Designing a minibinder against a PilZ domain-containing protein

The target is a PilZ domain-containing protein from a Planctomycetota bacterium.

Target sequence: MPRNNPETGEPQMAQNQERRRHPRTSIQDLPITLDGDTPLRVRDLSQSGACFFSETPLRMMTHVRFSFDFPLPDGSNAHAEGEGVVVRCERISPALGHYEVALFFQDLYPGSDRAIRDYLEAVA

Starting binder sequence: SRRRRIREVALVLAARLRMGEIAEDEVEDTFDEFGLSPEERELVEEIVRRVRSRPEVRSFRELQEAVEEIFEELVRRRGLLLQ

Structure prediction before any mutation:
Amino acid sequence: MPRNNPETGEPQMAQNQERRRHPRTSIQDLPITLDGDTPLRVRDLSQSGACFFSETPLRMMTHVRFSFDFPLPDGSNAHAEGEGVVVRCERISPALGHYEVALFFQDLYPGSDRAIRDYLEAVA
Amino acid sequence: SRRRRIREVALVLAARLRMGEIAEDEVEDTFDEFGLSPEERELVEEIVRRVRSRPEVRSFRELQEAVEEIFEELVRRRGLLLQ
């Protein structure tokens, strides 16, 4: 099944307004903390949300407080914190952590937008 | 209720699109997840399309408000009887 759009000299897509607001970046070795609980392992991160693994289900439309401590290349950490809303919870193999959860970031504490952006740029 | 269900599905899909969880061409694949009737799917698609045309609407609260506004307008204009 061929894709017949080769990516040579790609046109600067006049990006449709909804096509892709914030691309996801696959992440390794990043914990997310929800409501001050035991950290969970992030699968991927974007400026507006995260997907992570959980041993227990989270109900869709549930609001949670989240935080990150991002390791930066200079050895320091950048902190991000806010409120998010669960927008997907999918059962997966128990060996992978039982559930895959997507969290949409609703409200970010001051400086958190910059912390997320700086981290995503560093790992890109 | 059926009204709340339609609004919640539209809101969830709009949020998933906004955060890049799904692509535009994956929206129809998710309708079976929610068990929507063909009429409900059409409403959700239209709501999502209109929300997407508002790039200034970014937070979940703003998405929720937009979905509610559009849903009420569609119900009123189309004379839909929803419980």
């Amino acid at each position: 099944m061929p894709r017949n759009n080769p990516e040579t000299g790609e046109p600067q897509m006049a990006q449709n307004q909804e096509r892709r607001r914030h691309p996801r970046t696959s992440i390794q070795d990043l914990p997310i903390t929800l409501d001050g609980d035991t950290p969970l392992r992030v699968r991927d991160l974007s400026q507006s949300g995260a997907c992570f693994f959980s041993e227990t289900p989270l109900r869709m439309m549930t609001h949670v407080r989240f935080s990150f401590d991002f390791p930066l290349p200079d050895g320091s950490n950048a902190h991000a914190e806010g409120e998010g809303v669960v927008v997907r919870c999918e059962r997966i193999s128990p060996a992978l952590g039982h559930y895959e959860v997507a969290l949409f970031f609703q409200d970010l504490y001051p400086g958190s937008d910059r912390a997320i952006r700086d981290y995503l740029e560093a790992v890109a | 209720s059926r009204r709340r269900r339609i609004r919640e599905v539209a809101l969830v899909l709009a949020a998933r699109l906004r955060m890049g969880e799904i692509a535009e061409d994956e929206v129809e694949d998710t309708f079976d997840e929610f068990g929507l009737s063909p009429e409900e799917r059409e409403l959700v698609e239209e709501i999502v399309r209109r929300v997407r045309s508002r790039p200034e609407v970014r937070s979940f609260r703003e998405l929720q408000e937009a979905v509610e506004e559009i849903f009420e307008e569609l119900v009123r204009r189309r004379g839909l009887l929803l419980q």

All structures, and all effects of mutations on binding, are inferred from computer predictions rather than measured.

The first design, R16K/E24L/L63F, is predicted to diminish binding greatly. In the starting binder, R16 in helix 1 lies against target V87 and R88 and hydrogen-bonds to the V87 backbone. Binder E24 in helix 2 touches target R19, and L63 in helix 4 rests on target F104. The mutant cannot be placed reliably, so the cause is unclear, and the starting binder remains the incumbent.

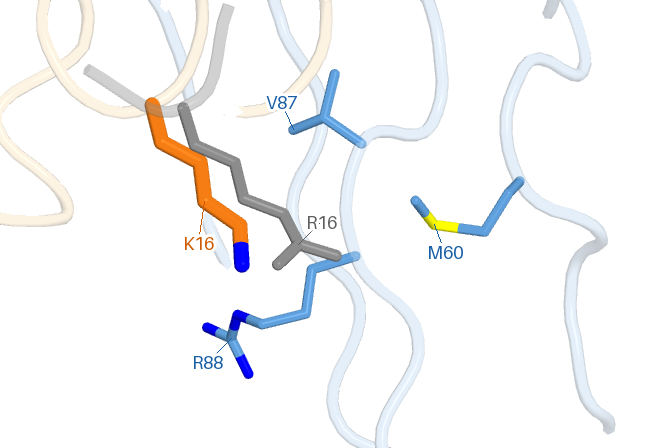
R16K near target M60, V87 and R88, with the old side chain gray, the new one orange and target residues blue. Each close-up shows one of several predicted models, with close polar atoms joined by dashes; the text counts only contacts that most of the models share.

With R18K/F60W, predicted binding is improved. In helix 1, K18 keeps the contact with target F104 but no longer sits close to the similarly charged target R21. In helix 4, the larger ring of W60 retains target M61, V85, F104 and Q106 and also reaches V87. Less repulsion and wider hydrophobic coverage could both help, and both mutations enter the incumbent.

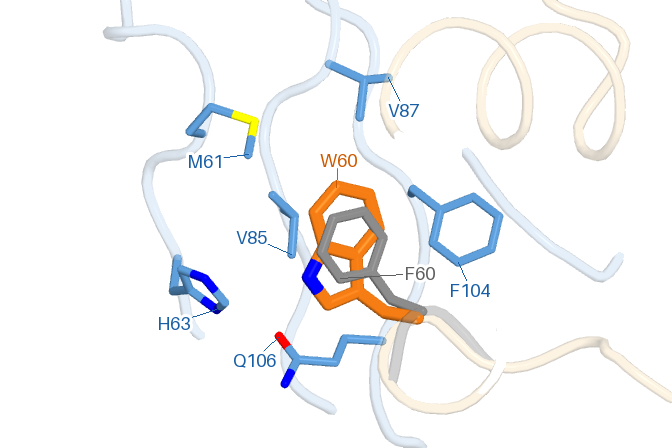
F60W with target M61, V85, V87, F104 and Q106, the old binder overlaid on the new pose.

V12A/K18H/A23E is expected to be a stronger binder and becomes the incumbent. Binder H18 stays on target F104, while E23, in the loop after helix 1, meets target R20. Shrinking binder position 12 loosens its contact with target M60. Binder E8 gains target M61, but R16 loses its hydrogen bond and nears the positive target R88. These mixed changes do not single out a cause.

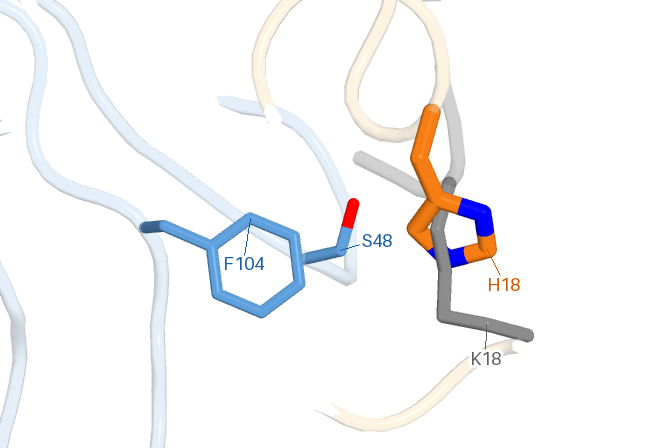
K18H beside target S48 and F104.

Computed binding goes down sharply for E8G/M19A, both in helix 1. In the incumbent, E8 touches target M61, while M19 nestles among target S48, G49, L103 and F104, its backbone hydrogen-bonded to S46. No dependable pose emerges for the mutant. Alanine probably cannot fill the methionine's site, although glycine may also destabilize the helix.

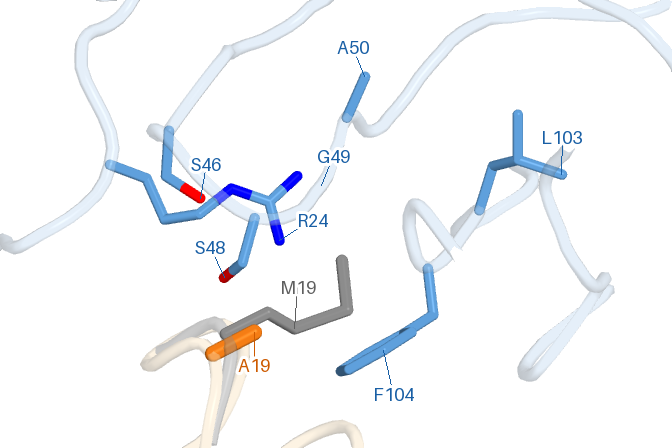
M19A overlaid on the earlier pose, with target S46, S48, G49, L103 and F104.

A12I/R16I is expected to be a weaker binder. Binder I12 settles against target M60 and M61, which alanine only grazes, while I16 keeps target V87 but gives up R88. New salt bridges form elsewhere, from binder E21 to target R24 and R43 and from binder E33 to target R88. Added contacts evidently do not guarantee a better prediction.

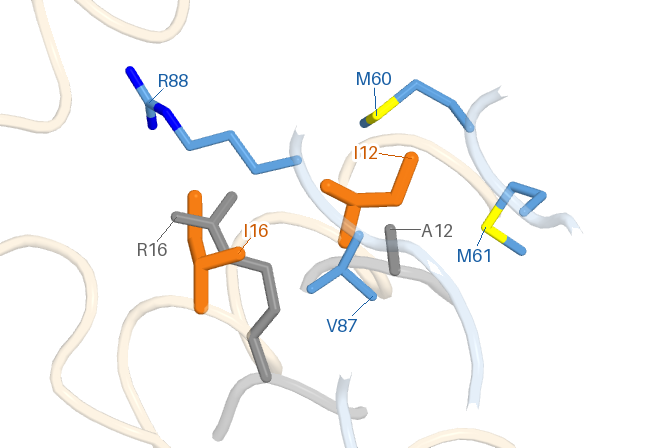
A12I/R16I with target M60, M61, V87 and R88.

G20E/D25E leaves predicted binding essentially unchanged. Binder G20, in the loop, only brushes target P23 and R24, whereas E20 forms a salt bridge with target R21. Binder position 25 in helix 2 has no lasting contact either way. The new charge pair brings no net gain, even with binder R16 recovering its hydrogen bond, and the incumbent stays.

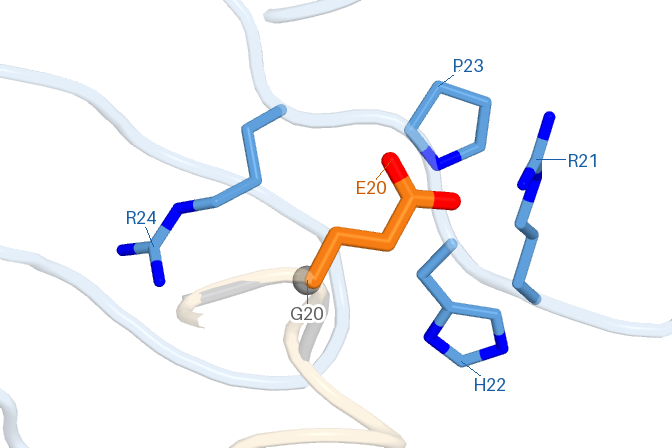
G20E with target R21, H22, P23 and R24, the old binder overlaid on the new pose.

For E8R/E21K, predicted binding is greatly reduced. Binder R8 keeps target M61 and adds a hydrogen bond to the M60 backbone. In the loop, binder E21 pairs with target R88, whereas K21 puts a positive charge near both R43 and R88. Repulsion from these arginines plausibly outweighs the lysine's new salt bridge to target E100, though the two mutations are not separated.

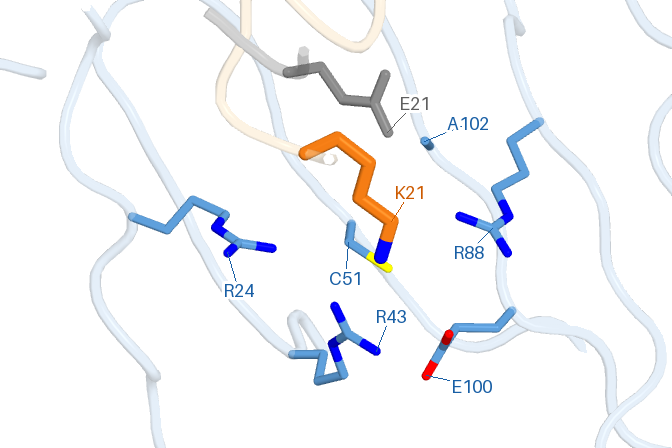
E21K among target R24, R43, R88 and E100.

A15H/E23L is predicted to diminish binding severely. In the incumbent, A15 in helix 1 sits against target F104, and E23 touches target R20. The mutant has no trustworthy pose to inspect. One possibility is that histidine is too bulky for a place where the helix approaches the target's aromatic ring so closely.

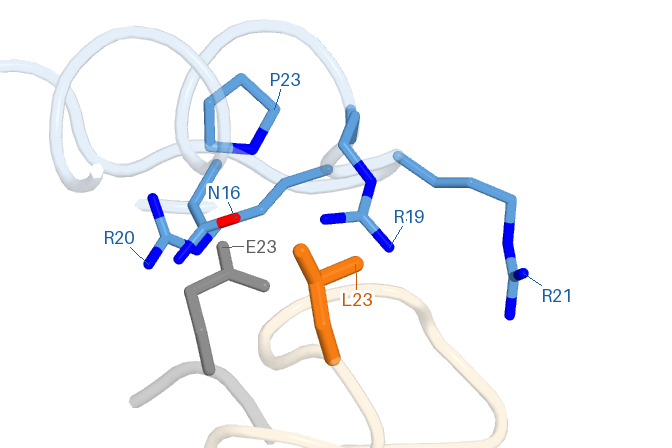
E23L near target R19, R20 and R21.

Computed binding goes down with R16Y/E21W/E23W, and the binder shifts on the target. Binder Y16 keeps target V87 and R88 and adds A102. Binder W21 lies against target R24, D44, A50 and C51, but has no charge to pair with R88, and W23 loses target R20. The large rings may be a poor substitute for the loop's acidic side chains.

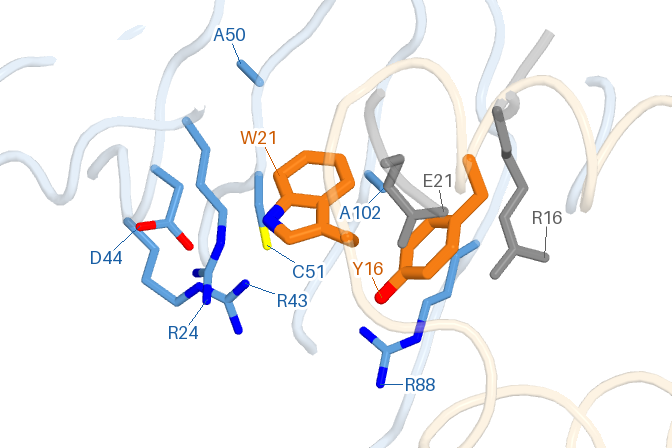
R16Y/E21W with target R24, D44, A50, C51, R88 and A102.

E21D/I22L, two neighboring loop mutations, is predicted to boost binding. The shorter D21 preserves the salt bridge to target R88 while dropping the glutamate's contacts with target R24 and A102. Binder position 22 makes no persistent contact before or after. A better-fitting loop is conceivable, but the contacts do not explain the gain. Both mutations are carried forward in the new incumbent.

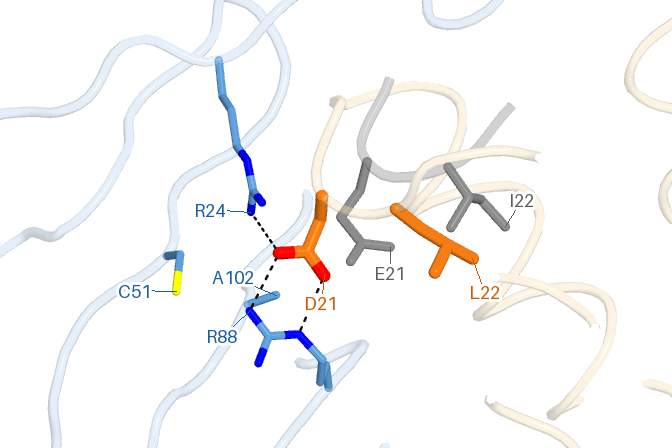
E21D/I22L with target R24, C51, R88 and A102.

R16W/M19S is expected to be a much weaker binder. It replaces the arginine lying on target V87 and R88 and the methionine enclosed by target S48, G49, A50, L103 and F104. The mutant finds no convincing pose. As with alanine, a small side chain at binder position 19 probably leaves that site empty, though the bulky W16 may contribute.

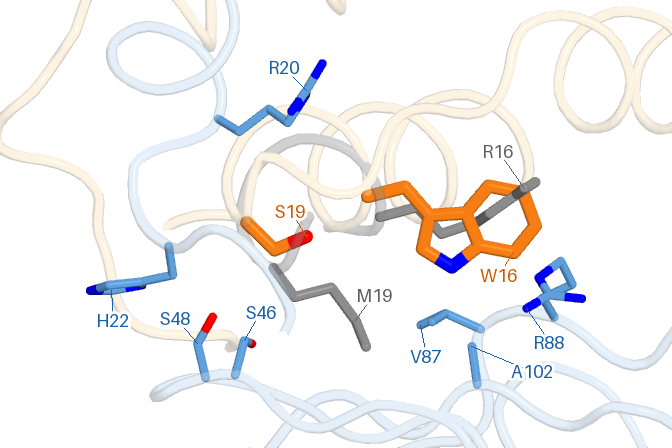
R16W/M19S overlaid on the earlier pose, with target S46, S48, V87 and R88.

Predicted binding is unchanged, or nearly so, for E8Q/E23A. Binder Q8 touches target M61 just as glutamate does. In the present incumbent E23 no longer has a stable contact, and A23 has none either. Neither negative charge appears essential, and the incumbent is retained.

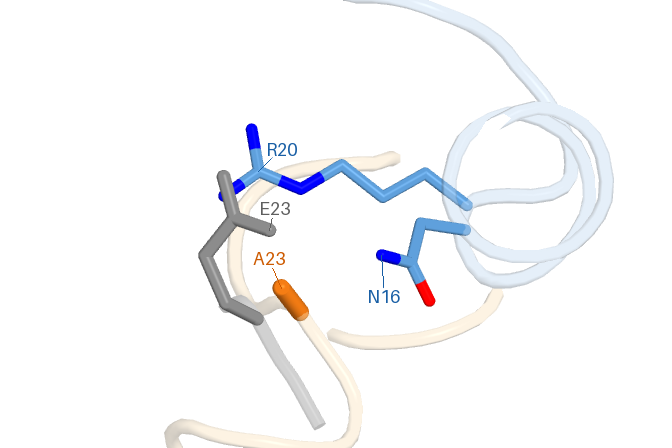
E23A near target N16 and R20.

With H18M/G20E, predicted binding is reduced. Binder M18 stays on target F104 and adds a backbone hydrogen bond to S48. Binder E20 trades glycine's backbone hydrogen bond to target R24 for salt bridges with R24 and R88, while binder D21 switches from R88 to target R20. The new acid may displace a useful pairing rather than add to it.

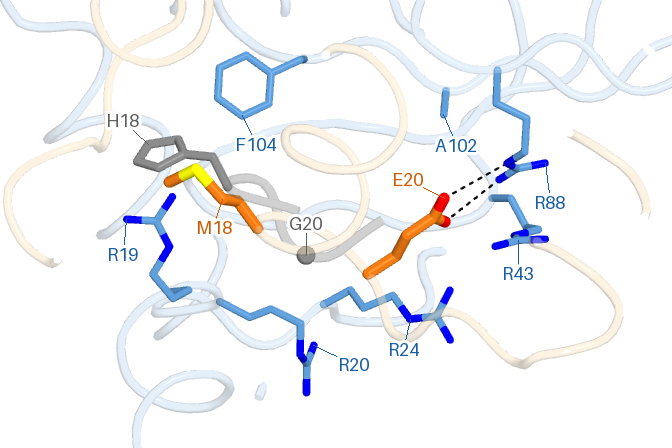
H18M/G20E with target R20, R24, R88 and F104.

E8D/D25E/L63M makes no appreciable difference to computed binding. Binder D8 still touches target M61, position 25 stays off the interface, and M63 takes over leucine's contact with target F104. These conservative swaps preserve charge and hydrophobic character, which probably explains the tolerance. None is kept.

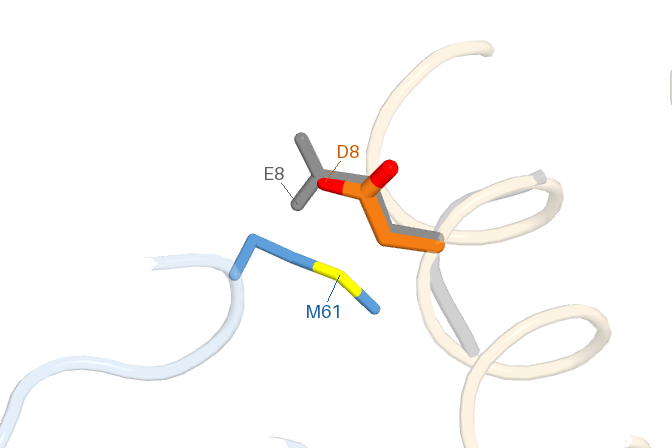
E8D beside target M61.

For R4E/E8D, computed binding again holds about level. Binder position 4, early in helix 1, makes no regular contact with either charge, and D8 remains on target M61. Binder H18 picks up target H22 without evident benefit, so the incumbent stands.

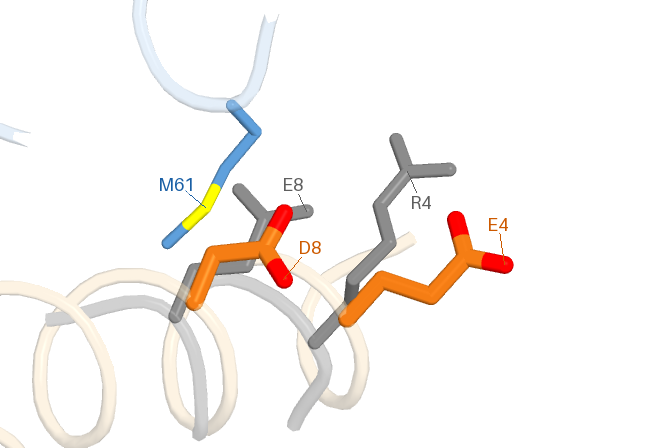
R4E/E8D with target M61.

R16E/E23W is predicted to diminish binding. Binder E16 keeps target V87 and R88 and turns an apparent repulsion with R88 into a salt bridge. Binder W23 reaches target M13 and R21, and the pose moves. The favorable-looking charge reversal is not enough, but its effect cannot be separated from that of the tryptophan.

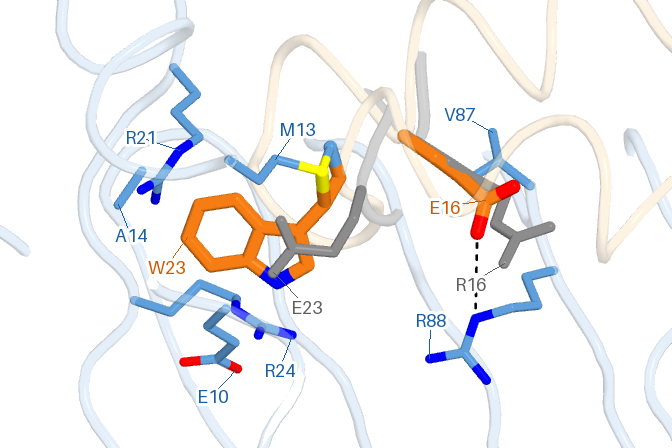
R16E/E23W with target M13, R21, V87 and R88.

R5E/H18F is expected to be a weaker binder. Binder position 5 in helix 1 remains away from the target. Binder F18 rests on target F104 as histidine does and adds a hydrogen bond between its backbone and that of target H22. Nothing in these contacts accounts for the decline.

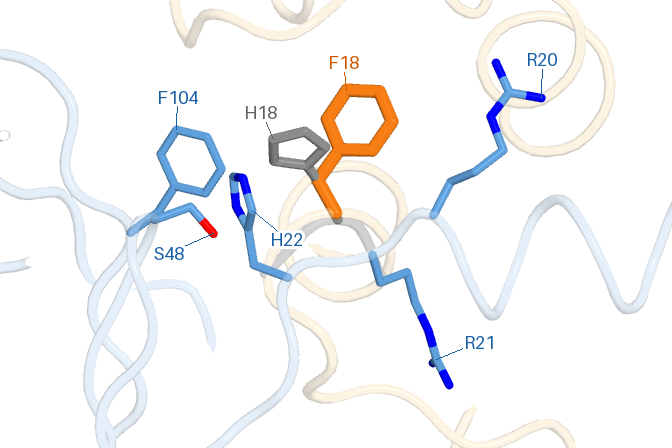
H18F with target H22, S48 and F104.

Computed binding goes down steeply with G20E/S59W. Binder S59, in the loop before helix 4, only skims target F104, while W59 presses against target H22, Q47 and S48. Binder E20 again takes target R24 and R88 as D21 loses R88. The pose shifts, separating binder H18 from target F104 and binder M19 from target S48. Since G20E accompanies milder outcomes in other designs, the tryptophan may be prying these contacts apart.

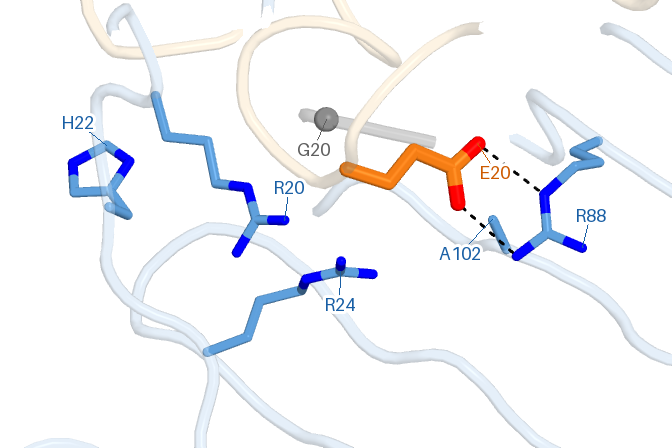
G20E with target R20, R24 and R88.

With E23R/R58L, predicted binding is reduced. Binder position 23 has no sustained contact with either side chain, and position 58, in the loop before helix 4, only grazes target F104 in both forms. Direct contacts offer no explanation, though a positive charge may be unwelcome in a loop so near the target's arginines.

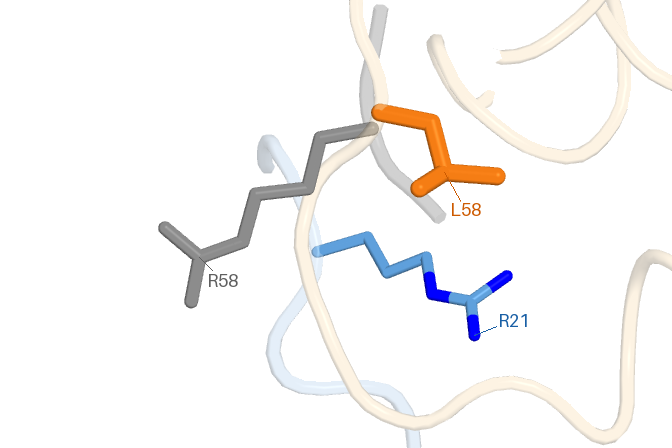
R58L near target R21.

The best design overall is the incumbent established by E21D/I22L. Relative to the start it carries V12A/R18H/E21D/I22L/A23E/F60W, and it is expected to be a much stronger binder, with a confidently modelled interface.

Final binder sequence: SRRRRIREVALALAARLHMGDLEEDEVEDTFDEFGLSPEERELVEEIVRRVRSRPEVRSWRELQEAVEEIFEELVRRRGLLLQ

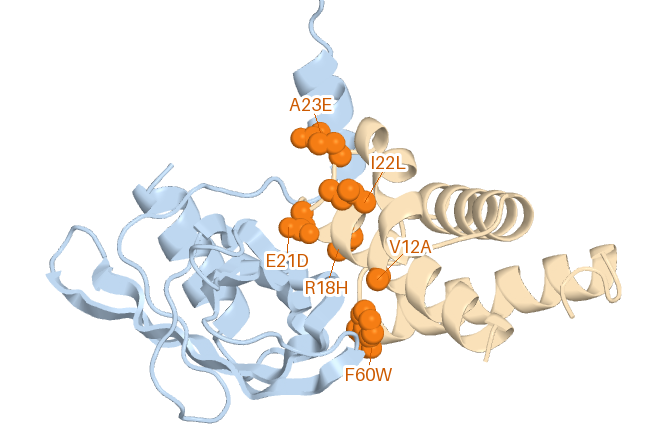
The final complex, with the target pale blue, the binder pale orange and side chains that differ from the start as orange spheres.

The predictions favor a binder that surrounds target F104 with a small A15, histidine at 18 and leucine or methionine at 63. They favor the long, hydrophobic M19 in the site formed by target S48, G49, A50, L103 and F104, and a broad aromatic W60 across target M61, V85, V87, F104 and Q106. In the loop they favor G20, whose backbone bonds to target R24, followed by an acid, preferably D21, paired with target R88. Binder R16 on target V87 and R88 is worth keeping despite its charge, since every design replacing it fares worse. Binder position 8 accepts glutamate, aspartate or glutamine against target M61.

The predictions disfavor shrinking binder position 19, adding bulk at 15 or 59, and placing a positive or large aromatic side chain at 21. Extra salt bridges alone bring no reliable predicted gain. Because every design changes several residues together, each of these preferences is an inference rather than an isolated effect.